Substitutions in a nanobody against holo-[acyl-carrier-protein] synthase

The target was holo-[acyl-carrier-protein] synthase from Opitutae: MNIRLEEGGFVLGVGTDLVDVERIRASHQRHGERFLDRVFTAVEQAYCLDHRNPYPHLAARFAAKEALSKAFSTGIGAEFAFTSLSVEHGERSQPLARLDAKGQALLEAVGGTNVLLSLTHTSTLAQAFVLIVRRPG

The starting nanobody, numbered sequentially, was: EVQLLESGGGLVQPGGSLRLSCAASGRIRDGQFLAWFRQAPGKERELVSEIMTNGSLKYADSVKGRFTISRDNSKNTLYLQMNSLKPEDTAVYYCNASYFTSTDDDDYWGQGTLVTVSS

Predicted starting complex, target first:
């Protein structure tokens, strides 16, 4: 007996991205707050900069934005900007996707209901894995 | 590869207007950050205006309300409309296109166009 995806929801897109943490640190050092404001929401900046070493956390959020742009097959641009995804946290500290109007429009256009995130990092690398899903209901 | 060429600089009296253009060779892809910078003699290069990836526009406080950034994708051109010019706006103006991904951190700069505001 095969479990049908329709009964548990559909995966409509997948994306992943790897980011060298040092590239994020170097970009921030080179460009200052302009870099942070171009790529990260205020909520993301507040969370990441509250850490002793913010760069693995910033790199993971950067990877999440790239990964979601791949899952939508749009890349970063007019339809989906870096700040169209904001990584926030739930009650169990799990990463949650918050989308702006552009991101929400894309999600609805592809028939999706949710974006799922998984983030990980070392001191030198960060990775994000992203699913676009449609859940029953 | 992107090559940028600014034009439209010149001598203008205080209160006057100029429109700078930046023609790009090569494709300006969605997701690039497009900006104008300027550098006055003896000063550091500073951001004047930027088009953010979400489409919003950013202006330095010193030019807000007087300058307008825009682009025409069909002509592959970035513009800066400068009104109510002041002597302190005298500088070399540079067009900038940058692209930042997990693998690339490319900045492209034009050679600049001189704007002189004096009576």
């Amino acid at each position: 007996m095969n479990i049908r995806l329709e009964e548990g929801g559909f995966v409509l897109g997948v994306g992943t991205d790897l980011v060298d943490v040092e590239r994020i640190r170097a970009s921030h050092q080179r460009h200052g707050e302009r870099f942070l404001d171009r790529v990260f929401t205020a909520v993301e900046q507040a969370y990441c900069l509250d850490h002793r070493n913010p760069y693995p956390h910033l790199a993971a959020r950067f990877a999440a934005k790239e990964a979601l742009s791949k899952a939508f097959s749009t890349g970063i641009g007019a339809e989906f900007a870096f700040t169209s995804l904001s990584v926030e946290h739930g009650e169990r500290s799990q990463p949650l996707a918050r989308l702006d109007a552009k991101g929400q429009a894309l999600l609805e256009a592809v028939g999706g209901t949710n974006v799922l995130l998984s983030l990980t990092h070392t001191s030198t690398l960060a990775q994000a894995f992203v699913l676009i899903v449609r859940r029953p209901g | 590869e992107v090559q940028l060429l600014e034009s439209g600089g010149g001598l203008v009296q205080p209160g006057g207007s100029l429109r700078l253009s930046c023609a790009a060779s090569g494709r300006i892809r969605d997701g690039q950050f497009l900006a104008w910078f300027r550098q006055a003699p003896g000063k550091e290069r500073e951001l004047v205006s930027e088009i953010m990836t979400n489409g919003s526009l950013k202006y330095a406080d010193s030019v807000k309300g007087r300058f307008t950034i825009s682009r025409d994708n069909s002509k592959n051109t970035l513009y800066l409309q400068m009104n109510s010019l002041k002597p302190e706006d005298t500088a070399v103006y540079y067009c900038n296109a940058s692209y930042f991904t997990s693998t690339d951190d490319d900045d492209y700069w034009g050679q600049g166009t001189l704007v002189t505001v004096s009576s």

All structures and binding changes here came from computer prediction, and none was measured.

The first trial made D30E and F33D in the nanobody's CDR1. D30 had grazed the target's I76, G77 and A78, while F33 lay against target R38 and F82. Predicted affinity was far lower, and the variant could not be placed reliably. Aspartate might seem a good partner for arginine, but it probably could not replace the ring's broad contact.

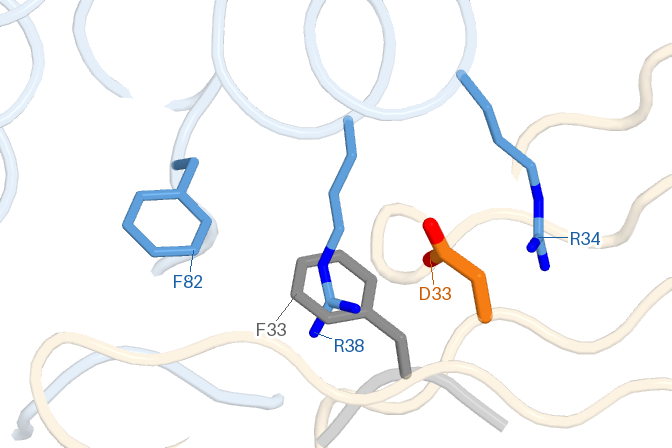
F33D near target R34, R38 and F82, with the old side chain gray, the new one orange and target residues blue. Dashes in these pictures mark polar contacts in a single prediction; the text follows the consensus of the predictions, so the two can differ.

The second trial brought E50W and M52W into CDR2. E50 had formed salt bridges with target R34 and R38, and M52 rested against R38. The pair was expected to reduce affinity sharply, and no dependable pose emerged. Losing the charge, crowding in two large rings, or both could explain it.

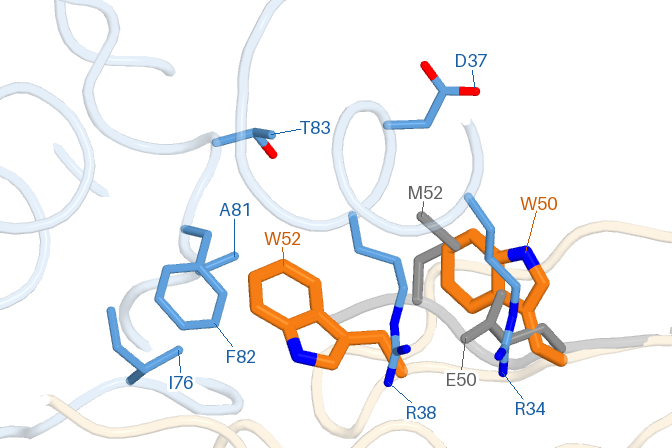
E50W and M52W overlaid on the earlier pose, near target R34, R38 and F82.

Next came M52L and K58R, changing that same methionine and a lysine that brushed target D37. Predicted affinity was lower, with the binding geometry uncertain. Even these conservative substitutions carried a cost, perhaps because branched leucine followed R38 less easily than flexible methionine.

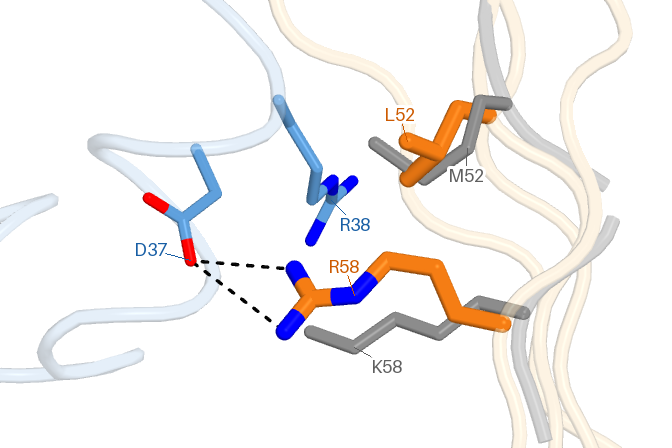
M52L and K58R beside target D37 and R38.

The fourth trial combined T53D in CDR2 with D104G in CDR3. T53 had touched target A81 and F82, and the backbone of D104 hydrogen-bonded to target R23. Predicted affinity was far higher, making this the running best. D53 stayed against A81 and added a hydrogen bond to the F82 backbone, while G104 kept the R23 bond. Elsewhere, binder D30 gained a bond to the target's A78 backbone, and binder F100 traded target I24 and S27 for H31 and F82. A new polar anchor and a more pliable loop may both have helped.

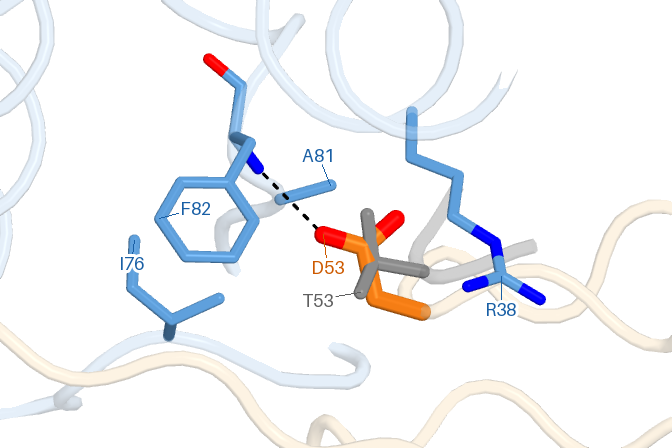
T53D among target R38, I76, A81 and F82.

On that background, the fifth trial made N54D and S102M. N54 had a backbone hydrogen bond with target K102, and S102 a hydrogen bond with target D17. Predicted affinity was much lower, and the complex was poorly defined. Methionine could not supply serine's hydroxyl, and adjacent aspartates at 53 and 54 may have been unfavorable.

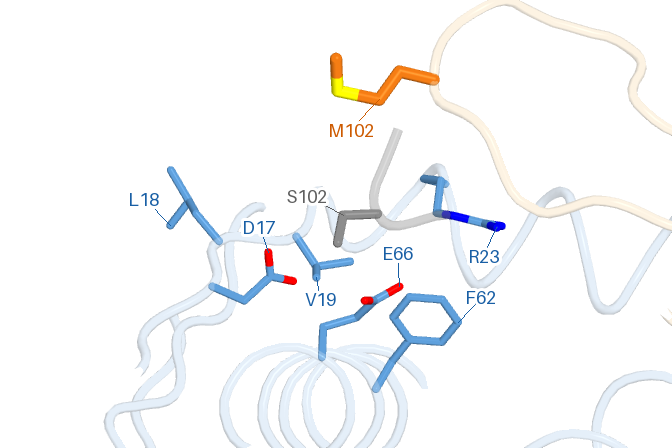
S102M overlaid on the earlier pose, near target D17, V19, F62 and E66.

The sixth trial, D53G with N54Y, changed the neighbors that held the target's F82 backbone and K102. These substitutions were expected to reduce affinity greatly, and gave no trustworthy pose. Glycine removed the carboxylate that presumably anchored the loop, and tyrosine may have been too bulky beside it.

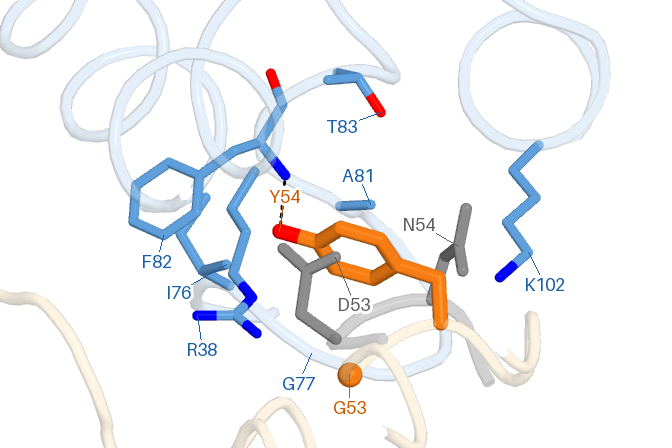
D53G and N54Y near target A81, F82 and K102.

The seventh trial paired G31T with T101L. G31, in CDR1, sat lightly against target I76 and G77, and the backbone of T101 bonded to target R23. Predicted affinity was again far lower, with no reliable placement. Glycine permits backbone shapes that other residues resist, so CDR1 may have been strained, although leucine could also have disturbed CDR3.

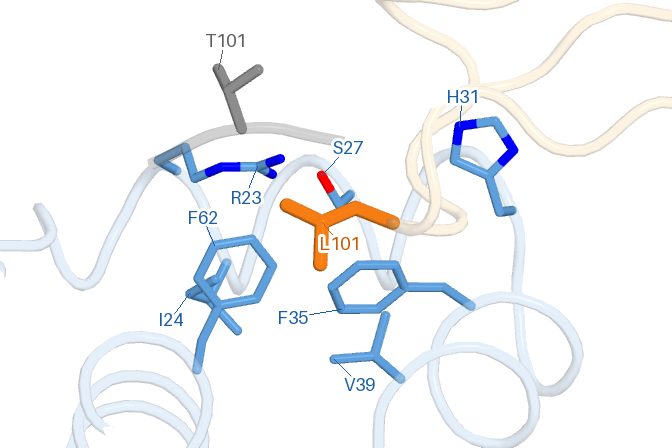
T101L overlaid on the earlier pose, near target R23, I24 and S27.

In the eighth trial, G31P and G104L replaced two glycines, one skimming target I76 and G77, the other bonded to target R23. The expected reduction in affinity was large, and the pose was unresolved. Proline restricts the backbone and lacks an amide hydrogen, which plausibly suited this close approach poorly, but leucine's share remained unknown.

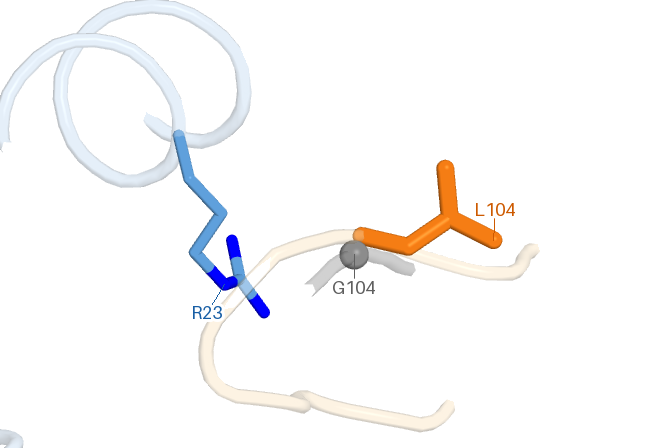
G104L overlaid on the earlier pose, beside target R23.

The ninth trial made N54L and F100N. N54 contacted target K102, and F100 nestled among target H31, F35, R38, V39, F62 and F82. Predicted affinity was far lower, and no convincing complex formed. A small polar amide probably could not fill that largely hydrophobic pocket, though N54L may have contributed.

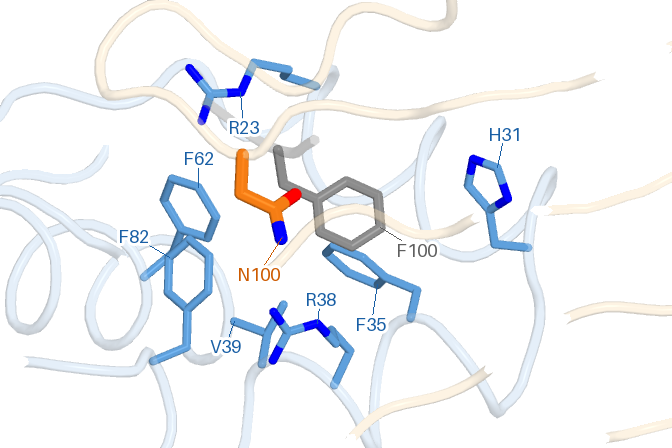
F100N among target H31, F35, V39, F62 and F82.

The tenth trial tried F33L and S98D. F33 had covered target R38 and F82, while S98 hydrogen-bonded to R38. Together they were expected to reduce affinity steeply, and left the pose in doubt. As in the first trial, adding an acid near R38 while removing the ring fared badly, suggesting that charge alone was insufficient there.

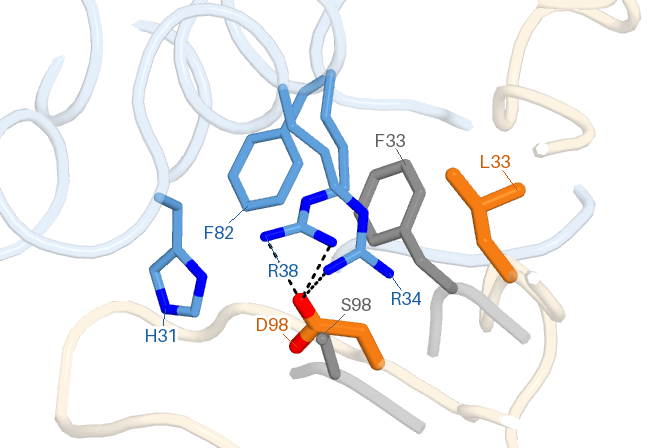
F33L and S98D near target H31, R34, R38 and F82.

The eleventh trial introduced G31R and S102T, at the light contact with target I76 and G77 and the hydrogen bond to target D17. Predicted affinity was much lower. R31 found no steady partner, and binder D30 lost its contacts with target G77 and A78. T102 touched target D17, V19, F62 and E66, but without the hydrogen bond. Touching more residues apparently did not offset these losses.

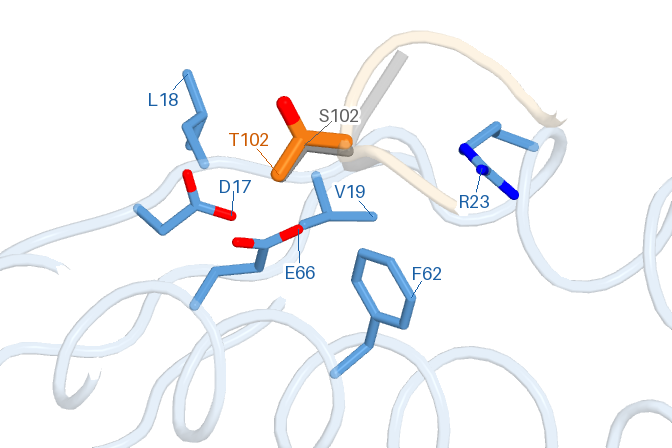
S102T among target D17, V19, F62 and E66.

The twelfth trial made S98L and Y99R in CDR3. S98 had its bond to target R38, whereas Y99 had no consistent target contact. Predicted affinity was higher, and this became the running best. L98 gave up that bond and lay against target H31, R99 still had no steady partner, and binder D30 lost its bond to target A78. Leucine's nonpolar contact may have outweighed the lost bonds, although an indirect effect of R99 was possible.

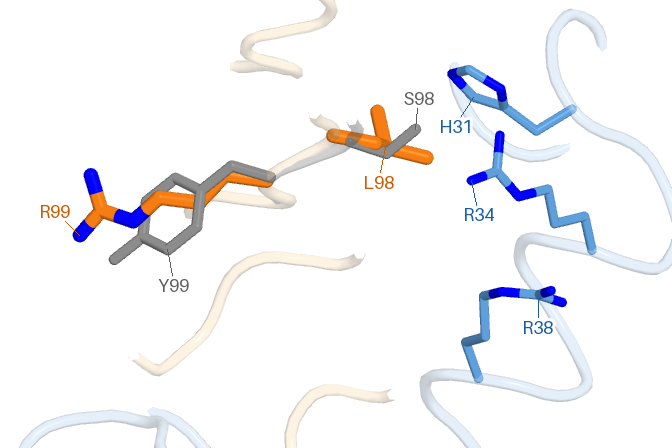
S98L and Y99R near target H31, R34 and R38.

From there, the thirteenth trial added K58I and T103E. K58 now had no steady contact, and T103 only grazed target R23. The pair was expected to enhance affinity and was carried forward as the running best. I58 settled against target R38, while E103 remained at the fringe of R23. Isoleucine probably suited the arginine's hydrocarbon stem, and both substitutions made the binder less positive opposite an arginine-rich surface.

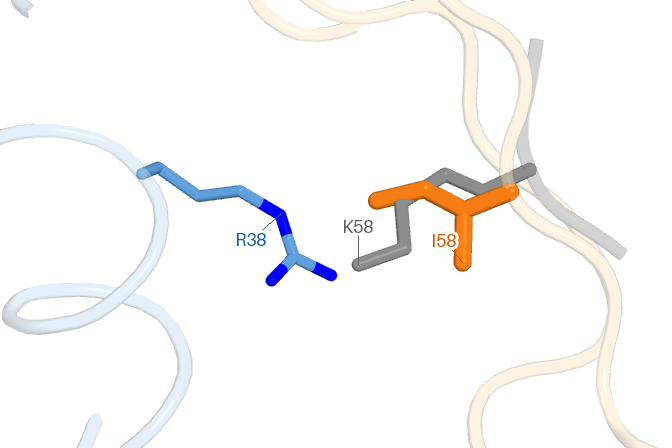
K58I beside target R38.

The fourteenth trial made D53V and F100M, changing the anchor to the target's F82 backbone and the ring in the pocket. Predicted affinity was lower. V53 touched target G77 and A81 but lost the hydrogen bond, and M100 kept target H31, F35, F62 and F82 but lost V39. Binder E50 and I58 also lost packing against target R38, as did L98 against R34, suggesting a generally looser fit.

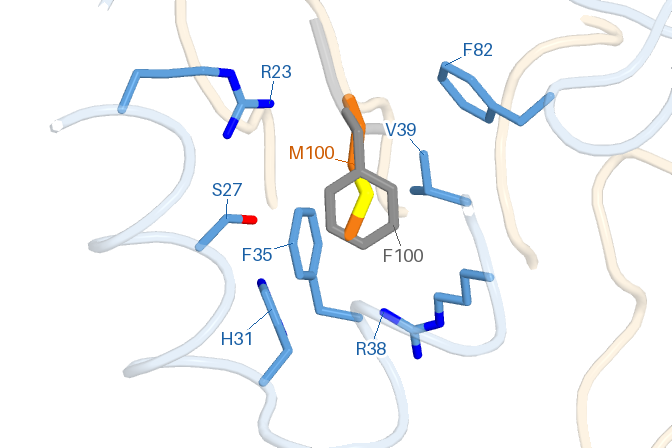
F100M among target H31, F35, V39 and F82.

The fifteenth trial combined G104E and D107Q. G104 had bonded to target R23 through its backbone, and D107 brushed target H31. This variant was expected to reduce affinity. E104 kept the backbone bond, and Q107 only skimmed target R30, H31 and R34. The contacts did not explain the decline, though lost flexibility at 104 or lost charge at 107 might.

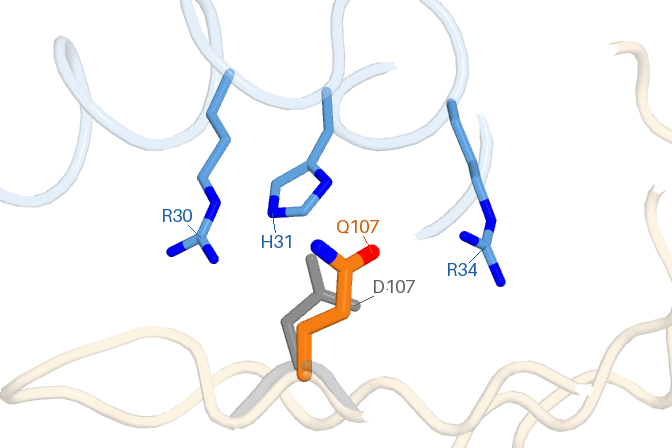
D107Q near target R30, H31 and R34.

The best design overall came from the thirteenth trial and carried T53D, K58I, S98L, Y99R, T103E and D104G. Its modelled interface was confident, and its predicted affinity was far higher than at the start.

Its sequence was: EVQLLESGGGLVQPGGSLRLSCAASGRIRDGQFLAWFRQAPGKERELVSEIMDNGSLIYADSVKGRFTISRDNSKNTLYLQMNSLKPEDTAVYYCNALRFTSEGDDDYWGQGTLVTVSS

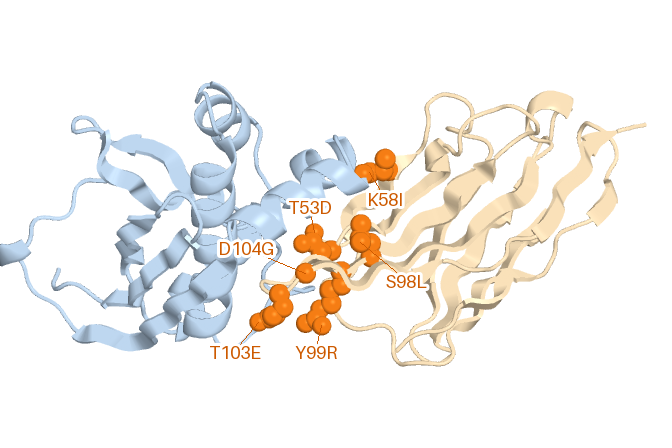
The final complex, with the target pale blue, the binder pale orange and side chains differing from the start as orange spheres.

So what did this target want? The predictions favored an aromatic F100 in the pocket of target F35, V39, F62 and F82. Around target R34 and R38, they favored the acidic E50 surrounded by nonpolar F33, M52, I58 and L98. Polar anchors completed the interface: D53 to the target's F82 backbone, S102 to D17, D105 to R23, and the backbones of G31, N54, T101 and G104 to I76, K102 and R23.

The predictions argued against losing the rings at binder positions 33 and 100, replacing the glycines at 31 and 104, or disturbing E50, M52, D53, N54 and S102. Because every trial changed a pair of residues, each single-position preference remained an inference.